# Shaping a minibinder against RuvA

Our target was RuvA, a subunit of the Holliday junction branch migration complex, from a candidate division WOR-3 bacterium.

Target sequence: MIEKLKGKILEKKPDSIILDYNNLGLKIFISLNTACRIGNVGSECELYTYLHLQKDEISLYGFYDEEERRFFILLTEISGVGPKGAINILSYFTPEEVREIIINKKAENLKKVPGIGPKKAEAIIFHLKDVFTEKKEYQQKRNELYENALKALMNLGLTKKEAETKLRKVKIENQSLEEIVKQALKE

The site lay on its N-terminal strands and loops, faced by the second and third helices of a 69-residue minibinder.

Starting binder: SLQALIDKLKKMIKEALKNGDLEQAEQFLLMMLAFVASGKISKKEVKEVVKFLKKFEKEWDEAKAAASQ

Folding the sequences together gives this model.
Amino acid sequence: MIEKLKGKILEKKPDSIILDYNNLGLKIFISLNTACRIGNVGSECELYTYLHLQKDEISLYGFYDEEERRFFILLTEISGVGPKGAINILSYFTPEEVREIIINKKAENLKKVPGIGPKKAEAIIFHLKDVFTEKKEYQQKRNELYENALKALMNLGLTKKEAETKLRKVKIENQSLEEIVKQALKE
Amino acid sequence: SLQALIDKLKKMIKEALKNGDLEQAEQFLLMMLAFVASGKISKKEVKEVVKFLKKFEKEWDEAKAAASQ
Repeated sequence: MIEKLKGKILEKKPDSIILDYNNLGLKIFISLNTACRIGNVGSECELYTYLHLQKDEISLYGFYDEEERRFFILLTEISGVGPKGAINILSYFTPEEVREIIINKKAENLKKVPGIGPKKAEAIIFHLKDVFTEKKEYQQKRNELYENALKALMNLGLTKKEAETKLRKVKIENQSLEEIVKQALKE
Repeated sequence: SLQALIDKLKKMIKEALKNGDLEQAEQFLLMMLAFVASGKISKKEVKEVVKFLKKFEKEWDEAKAAASQ
């Protein structure tokens, strides 16, 4: 319904903003990750939005990108999680980190999130494993990033074996190509 | 009254959608959301707005699809 909103930040709290959109003060709930990525009061921002409708509650949620919004929606559909739980998870983890946690069944990581106990952590993993039609796509993107880093190191003069050895010690997940190459050269 | 304002906004949203004016329908929707967020309406009125918006969401998706051809 409402896909994106662009406007001036009138108020900013850790979990929400008031956005001035065409002279309408709109309260938008956000994750901590989104809060860290937008500017301060008086600056412009653009958020992907989701209108959450419950029986007796209307809430507008805002996200830095479409992937964060997608993960929010997926998480809210899980029994016992809801919007507050979903925001808490996305405040502790990026969408990519959540995907890694689900694929690798790292329930202990989810339990670090306030309000996420053992039962909720297992339910999140169970439900999202079935939804992740992109498991192959995640692995393909990871493999592609590794190959590009390997090529970059070889272009800088390393042999394939030298580059592979250096990359073995570098965590690829949630990093740019530049960060991966930089960390690999530190070794 | 607050109910009269809600009813007026519902009517304006429906008319804008019927005319294919998605931008105007969105503006009236945002006005309704700002009014709800003000905290001046009762829980009964919030439930009414939720019921309207759930029905409207289906009509919105249909209108958006038609506009895209």

There, the target offered hydrophobic side chains, including Met1, Ile2, Leu51, Leu53 and Ile58, alongside charged Lys27, Lys55 and Asp56. All structures and binding effects here were model predictions, and experiments might disagree. Each mutant was compared with the reference, the leading design at that point.

## 1. V46E + K54E

On the binder's third helix, Val46 touched target Asp56 and Ile58, while Lys54 touched target Leu53. Predicted affinity was much lower. No reliable pose emerged, though repulsion between Glu46 and target Asp56 was a plausible cause.

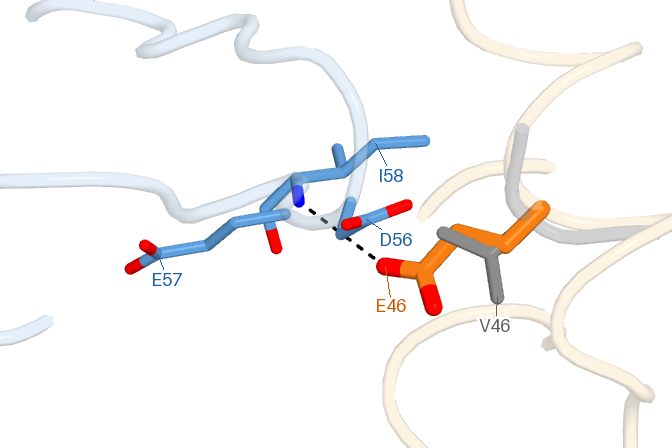
V46E beside target Asp56, Glu57 and Ile58, with the old side chain gray, the new orange and the target blue. The close-ups each come from a single predicted structure, whose polar contacts are dashed; some don't hold up in repeat predictions, and the text doesn't count them.

## 2. L30F + L53Y

Binder Leu30, on the second helix, nestled against target Ile2, Leu5 and Tyr21; binder Leu53 met the target's own Leu53. This mutant had much lower predicted affinity. Its placement was uncertain, but the rings may have fitted poorly where leucines had sat.

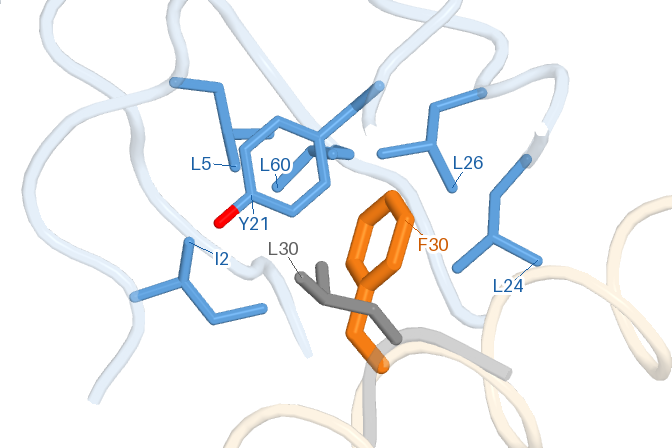
L30F, laid onto the earlier pose, near target Ile2, Leu5 and Tyr21.

## 3. M31Q + K47R

Binder Met31 rested on target Leu24, and binder Lys47 on target Asp56. Predicted affinity was higher, making this the reference. Gln31 retained its neighbor, while Arg47 reached target Lys55 and formed a salt bridge with Asp56, a likely contributor.

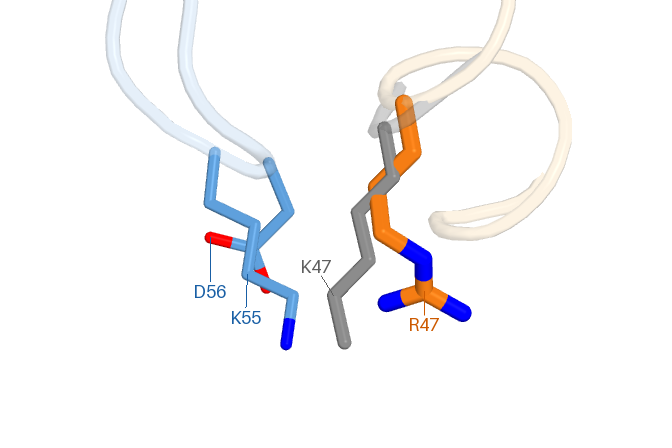
K47R beside target Lys55 and Asp56.

## 4. Q24A + F35V + V46M

Binder Gln24 and Phe35 lacked steady target contacts; Val46 touched target Asp56 and Ile58. Predicted affinity was essentially unchanged, so the reference stayed. Ala24 and Val35 remained uninvolved, and Met46 added target Glu57 without evident benefit.

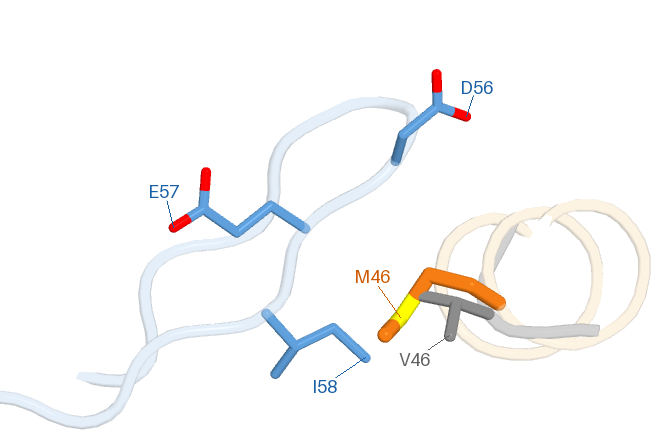
V46M beside target Asp56, Glu57 and Ile58.

## 5. V36I + V49L

Both binder valines leaned on target Ile58. The pair gave higher predicted affinity and was carried forward. Ile36 only grazed Ile58, but Leu49 held it and binder Leu53 joined in, suggesting a snugger hydrophobic fit. Binder Glu26 also gained a hydrogen bond to the target's Ile2 backbone.

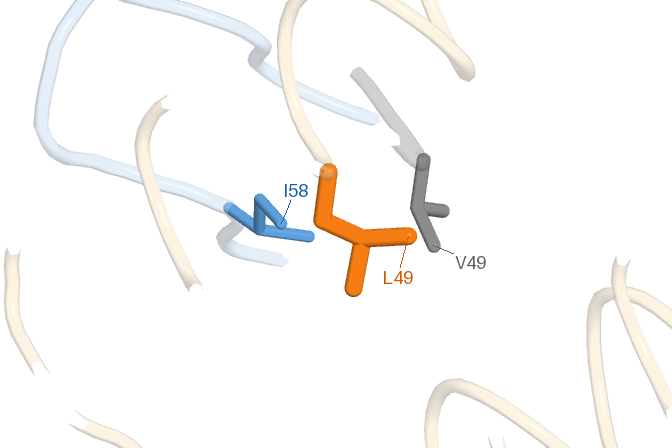
V49L against target Ile58.

## 6. L53M + K54L + E57L

Binder Leu53 touched target Leu53 and Ile58, Lys54 touched target Leu53, and Glu57 touched target Met1. Predicted affinity came out much lower. The replacements kept those partners, although binder Leu29 lost target Ile2 and binder Val50 lost target Lys55. These shifts hardly explained so large a drop.

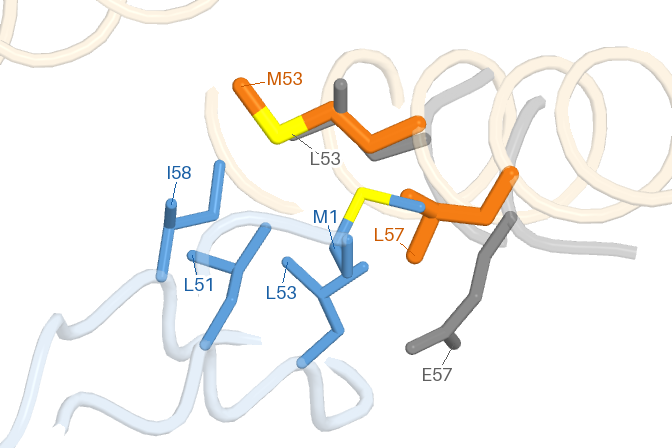
L53M and E57L near target Met1, Leu51, Leu53 and Ile58.

## 7. A37Q + V46R + E57A

Binder Ala37 brushed target Gly25 and Lys27, Val46 touched target Asp56, Glu57 and Ile58, and binder Glu57 met target Met1. With higher predicted affinity, this became the reference. Gln37 hydrogen-bonded to the target's Lys27 backbone, Arg46 lay against Asp56 and Ile58, and Ala57 retained Met1. Binder Lys43 took over the Asp56 salt bridge from Arg47. The added hydrogen bond may have helped, though no edit was tested alone.

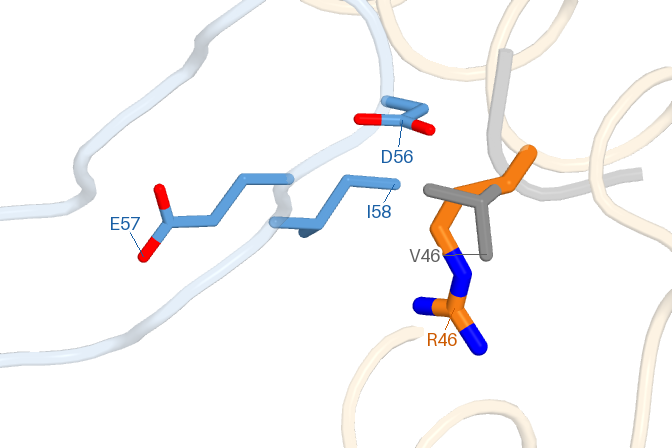
V46R beside target Asp56, Glu57 and Ile58.

## 8. I36W + K64H

Binder Ile36 skimmed target Ile58, and Lys64 had no lasting target contact. The result was much lower predicted affinity. Trp36 pressed against Ile58, while His64 stayed clear. The contacts offered no explanation, though the bulky ring might have strained the binder's fold.

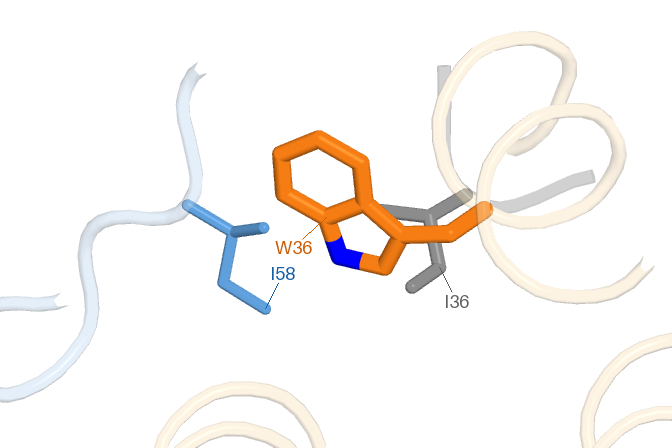
I36W against target Ile58.

## 9. R47H + L53A + A57I

Binder Arg47 touched target Asp56, Leu53 spanned target Leu53 and Ile58, and Ala57 met target Met1. Predicted affinity was lower. His47 hydrogen-bonded to the target's Lys55 backbone, and Ile57 kept Met1. Ala53 and binder Leu49 both lost Ile58, while binder Leu33 shifted toward it from target Leu51, suggesting disturbed hydrophobic packing.

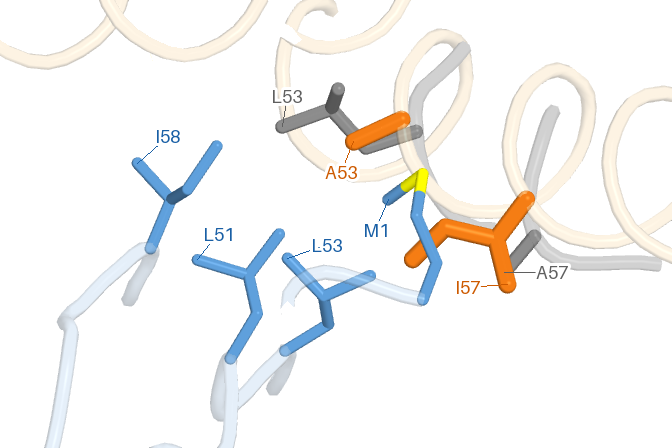
L53A and A57I near target Met1, Leu51, Leu53 and Ile58.

## 10. Q31Y + L33I + V50W

Binder Gln31 touched target Leu24, Leu33 touched target Leu51, and Val50 sat among target Leu53, Lys55, Asp56 and Ile58. Together these edits gave lower predicted affinity. Tyr31 and Ile33 kept their partners, and Trp50 hydrogen-bonded to the target's Gln54 backbone. Its bulk perhaps displaced the binder, whose Lys43 salt bridge vanished, along with Gln27's hydrogen bond to target Tyr21.

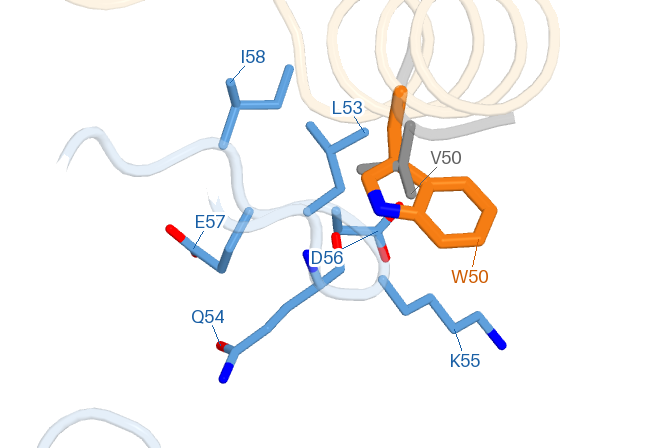
V50W beside the target stretch from Leu53 to Ile58.

## 11. V50S + A57F

Binder Val50 lay against the target's Leu53–Ile58 turn, and Ala57 against target Met1. Here predicted affinity was much lower. Phe57 additionally reached target Leu51 and Leu53. Ser50 hydrogen-bonded to the target's Gln54 backbone but retained only Ile58 of valine's partners, probably a poor trade.

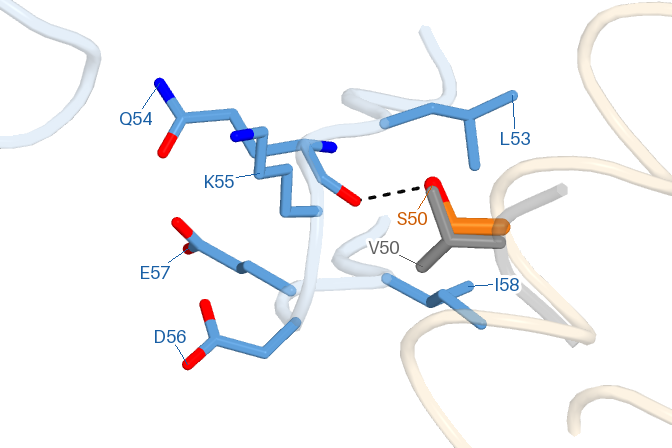
V50S beside the target stretch from Leu53 to Ile58.

## 12. L30W + R47E + F56Y

Binder Leu30 touched target Ile2, Leu5 and Tyr21, Arg47 touched target Asp56, and Phe56 touched target Met1. Much lower predicted affinity followed. Trp30 extended to target Leu26, Thr49 and Leu60, but Tyr56 lost Met1 and Glu47 brought negative charge near Asp56. The binder's Gln27 hydrogen bond and Lys43 salt bridge disappeared. Crowding and repulsion could both have contributed.

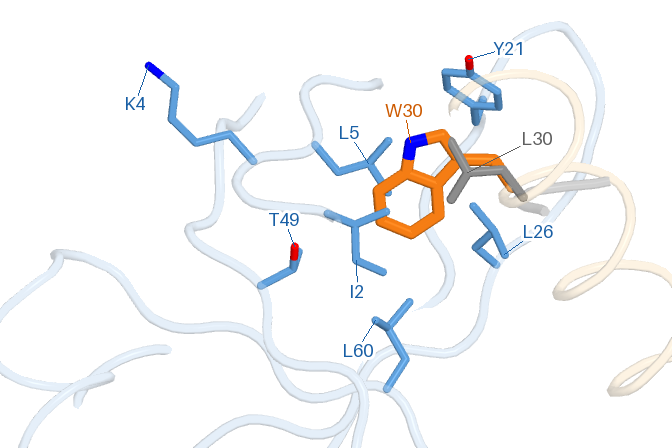
L30W among target Ile2, Leu5, Tyr21, Leu26, Thr49 and Leu60.

## 13. Q37W + W60M

Binder Gln37 hydrogen-bonded to the target's Lys27 backbone, and Trp60 touched target Met1. Predicted affinity was lower for this pair. Trp37 spread over target Leu26, Lys27, Ser59 and Leu60, bonding to the Ile58 backbone instead. Met60 lost Met1, whose backbone binder Lys64 now hydrogen-bonded. The gains apparently failed to offset the losses.

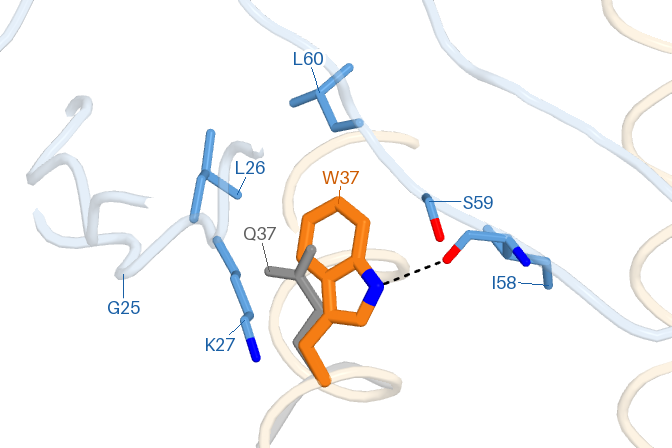
Q37W near target Leu26, Lys27, Ile58, Ser59 and Leu60.

## 14. R46M + A57E + W60F

Binder Arg46 touched target Asp56 and Ile58, while Ala57 and Trp60 bordered target Met1. Predicted affinity stayed about level, and the reference stood. The replacements kept these partners despite some contact losses elsewhere, suggesting tolerant positions and a limited role for Arg46's charge.

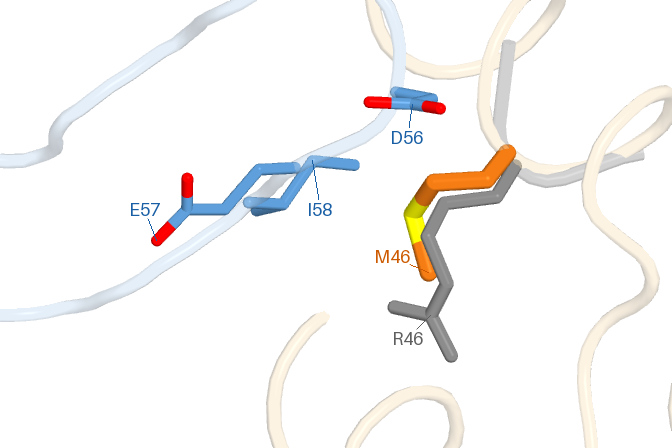
R46M beside target Asp56, Glu57 and Ile58.

## 15. L33E + A57T

Binder Leu33 rested on target Leu51, and Ala57 on target Met1. The mutant's predicted affinity was much lower. Thr57 retained Met1, while Glu33 exchanged Leu51 for target Leu60. Putting a carboxylate among hydrophobic side chains likely carried a steep desolvation cost.

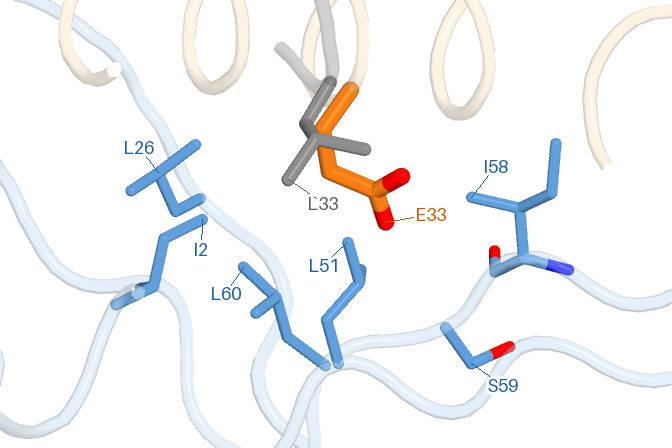
L33E near target Leu51, Ile58 and Leu60.

## 16. K43H + V50E

Binder Lys43 formed the salt bridge with target Asp56, and Val50 touched target Leu53, Lys55, Asp56 and Ile58. Predicted affinity proved much lower. His43 offered Asp56 a hydrogen bond instead, and Glu50 bonded to the target's Gln54 and Lys55 backbone but left Ile58. These bonds seemed poor substitutes for charge pairing and hydrophobic contact.

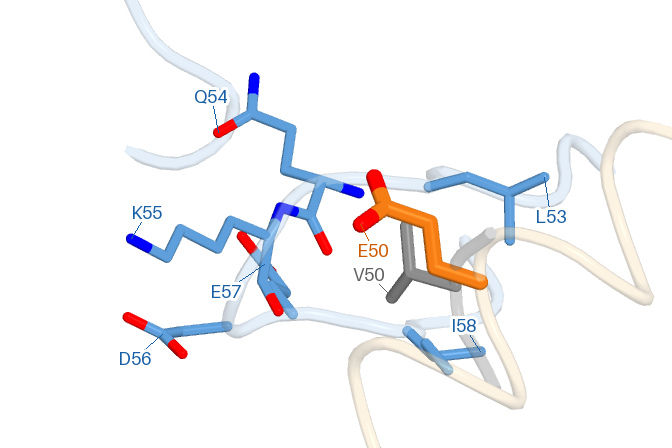
V50E beside the target stretch from Leu53 to Ile58.

## 17. Q37K + K54Q

Binder Gln37 bonded to the target's Lys27 backbone, and Lys54 touched target Leu53. These edits left predicted affinity lower. Gln54 gained a hydrogen bond to that leucine's backbone. Lys37 touched target Gly25 and Lys27 without glutamine's bond, and the neighboring positive charges may have repelled.

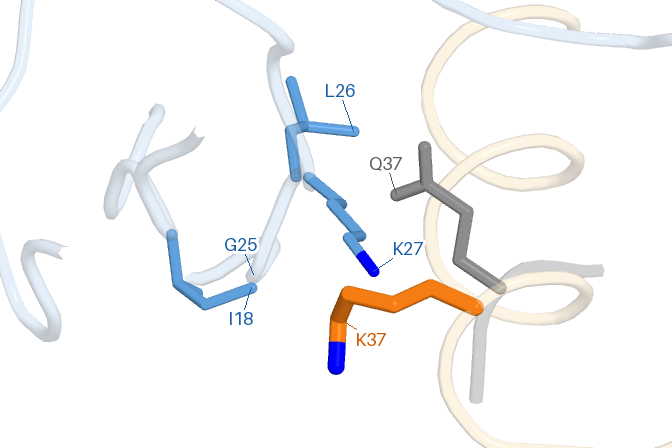
Q37K near target Gly25, Leu26 and Lys27.

## 18. L30M + R47Y + K54L

Binder Leu30 met target Ile2, Leu5 and Tyr21, Arg47 met target Asp56, and Lys54 met target Leu53. Predicted affinity ended up much lower. Met30 and Leu54 kept their partners, but Tyr47 traded Asp56 for target Lys55. The binder's Lys43 salt bridge and Gln27 hydrogen bond were lost, plausibly loosening both helices' hold.

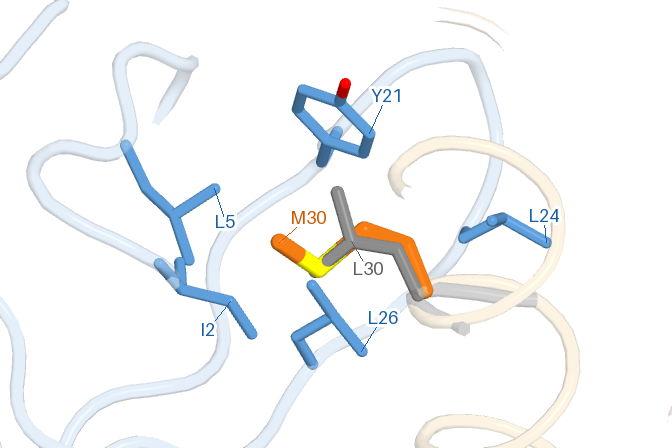
L30M near target Ile2, Leu5 and Tyr21.

## What this target wanted

Mutant 7 was the best overall, with much higher predicted affinity than the start and a confidently modelled interface. It carried M31Q + V36I + A37Q + V46R + K47R + V49L + E57A.

Final binder: SLQALIDKLKKMIKEALKNGDLEQAEQFLLQMLAFIQSGKISKKERRELVKFLKKFAKEWDEAKAAASQ

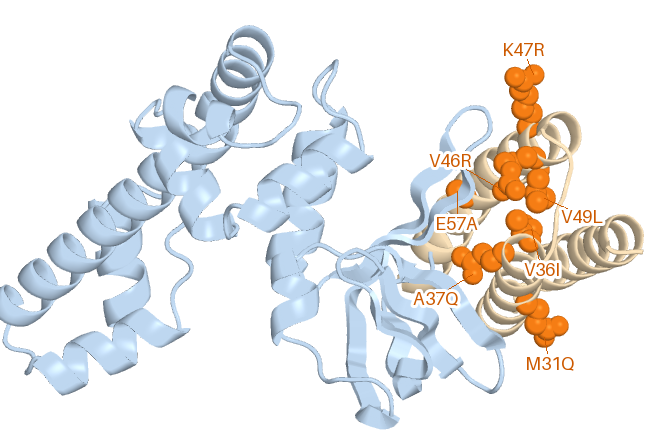
The final complex, with the target pale blue, the binder pale orange and changed side chains as orange spheres.

Because edits came in groups, lessons about individual positions remained inferences. The predictions favored medium-sized aliphatic side chains at the binder's center: Leu30 against target Ile2, Leu5 and Tyr21, Leu33 against target Leu51, and Leu49, Val50 and Leu53 around target Ile58. Binder Leu29, Phe56 and Trp60 covered target Met1, with phenylalanine apparently acceptable at 60.

At the rim, they favored binder Glu26, Gln27 and Gln37 hydrogen-bonding to the target's Ile2 backbone, Tyr21 and Lys27 backbone, respectively. They also favored positive Lys43 and Arg47 near target Asp56, and retaining binder Lys54. Binder position 46 accepted valine, methionine or arginine, and 57 alanine or glutamate.

The predictions argued against acidic residues facing target Asp56, polar replacements at binder positions 33 and 50, and large rings at 30, 36, 37, 50 and 53, even when those rings made extra contacts.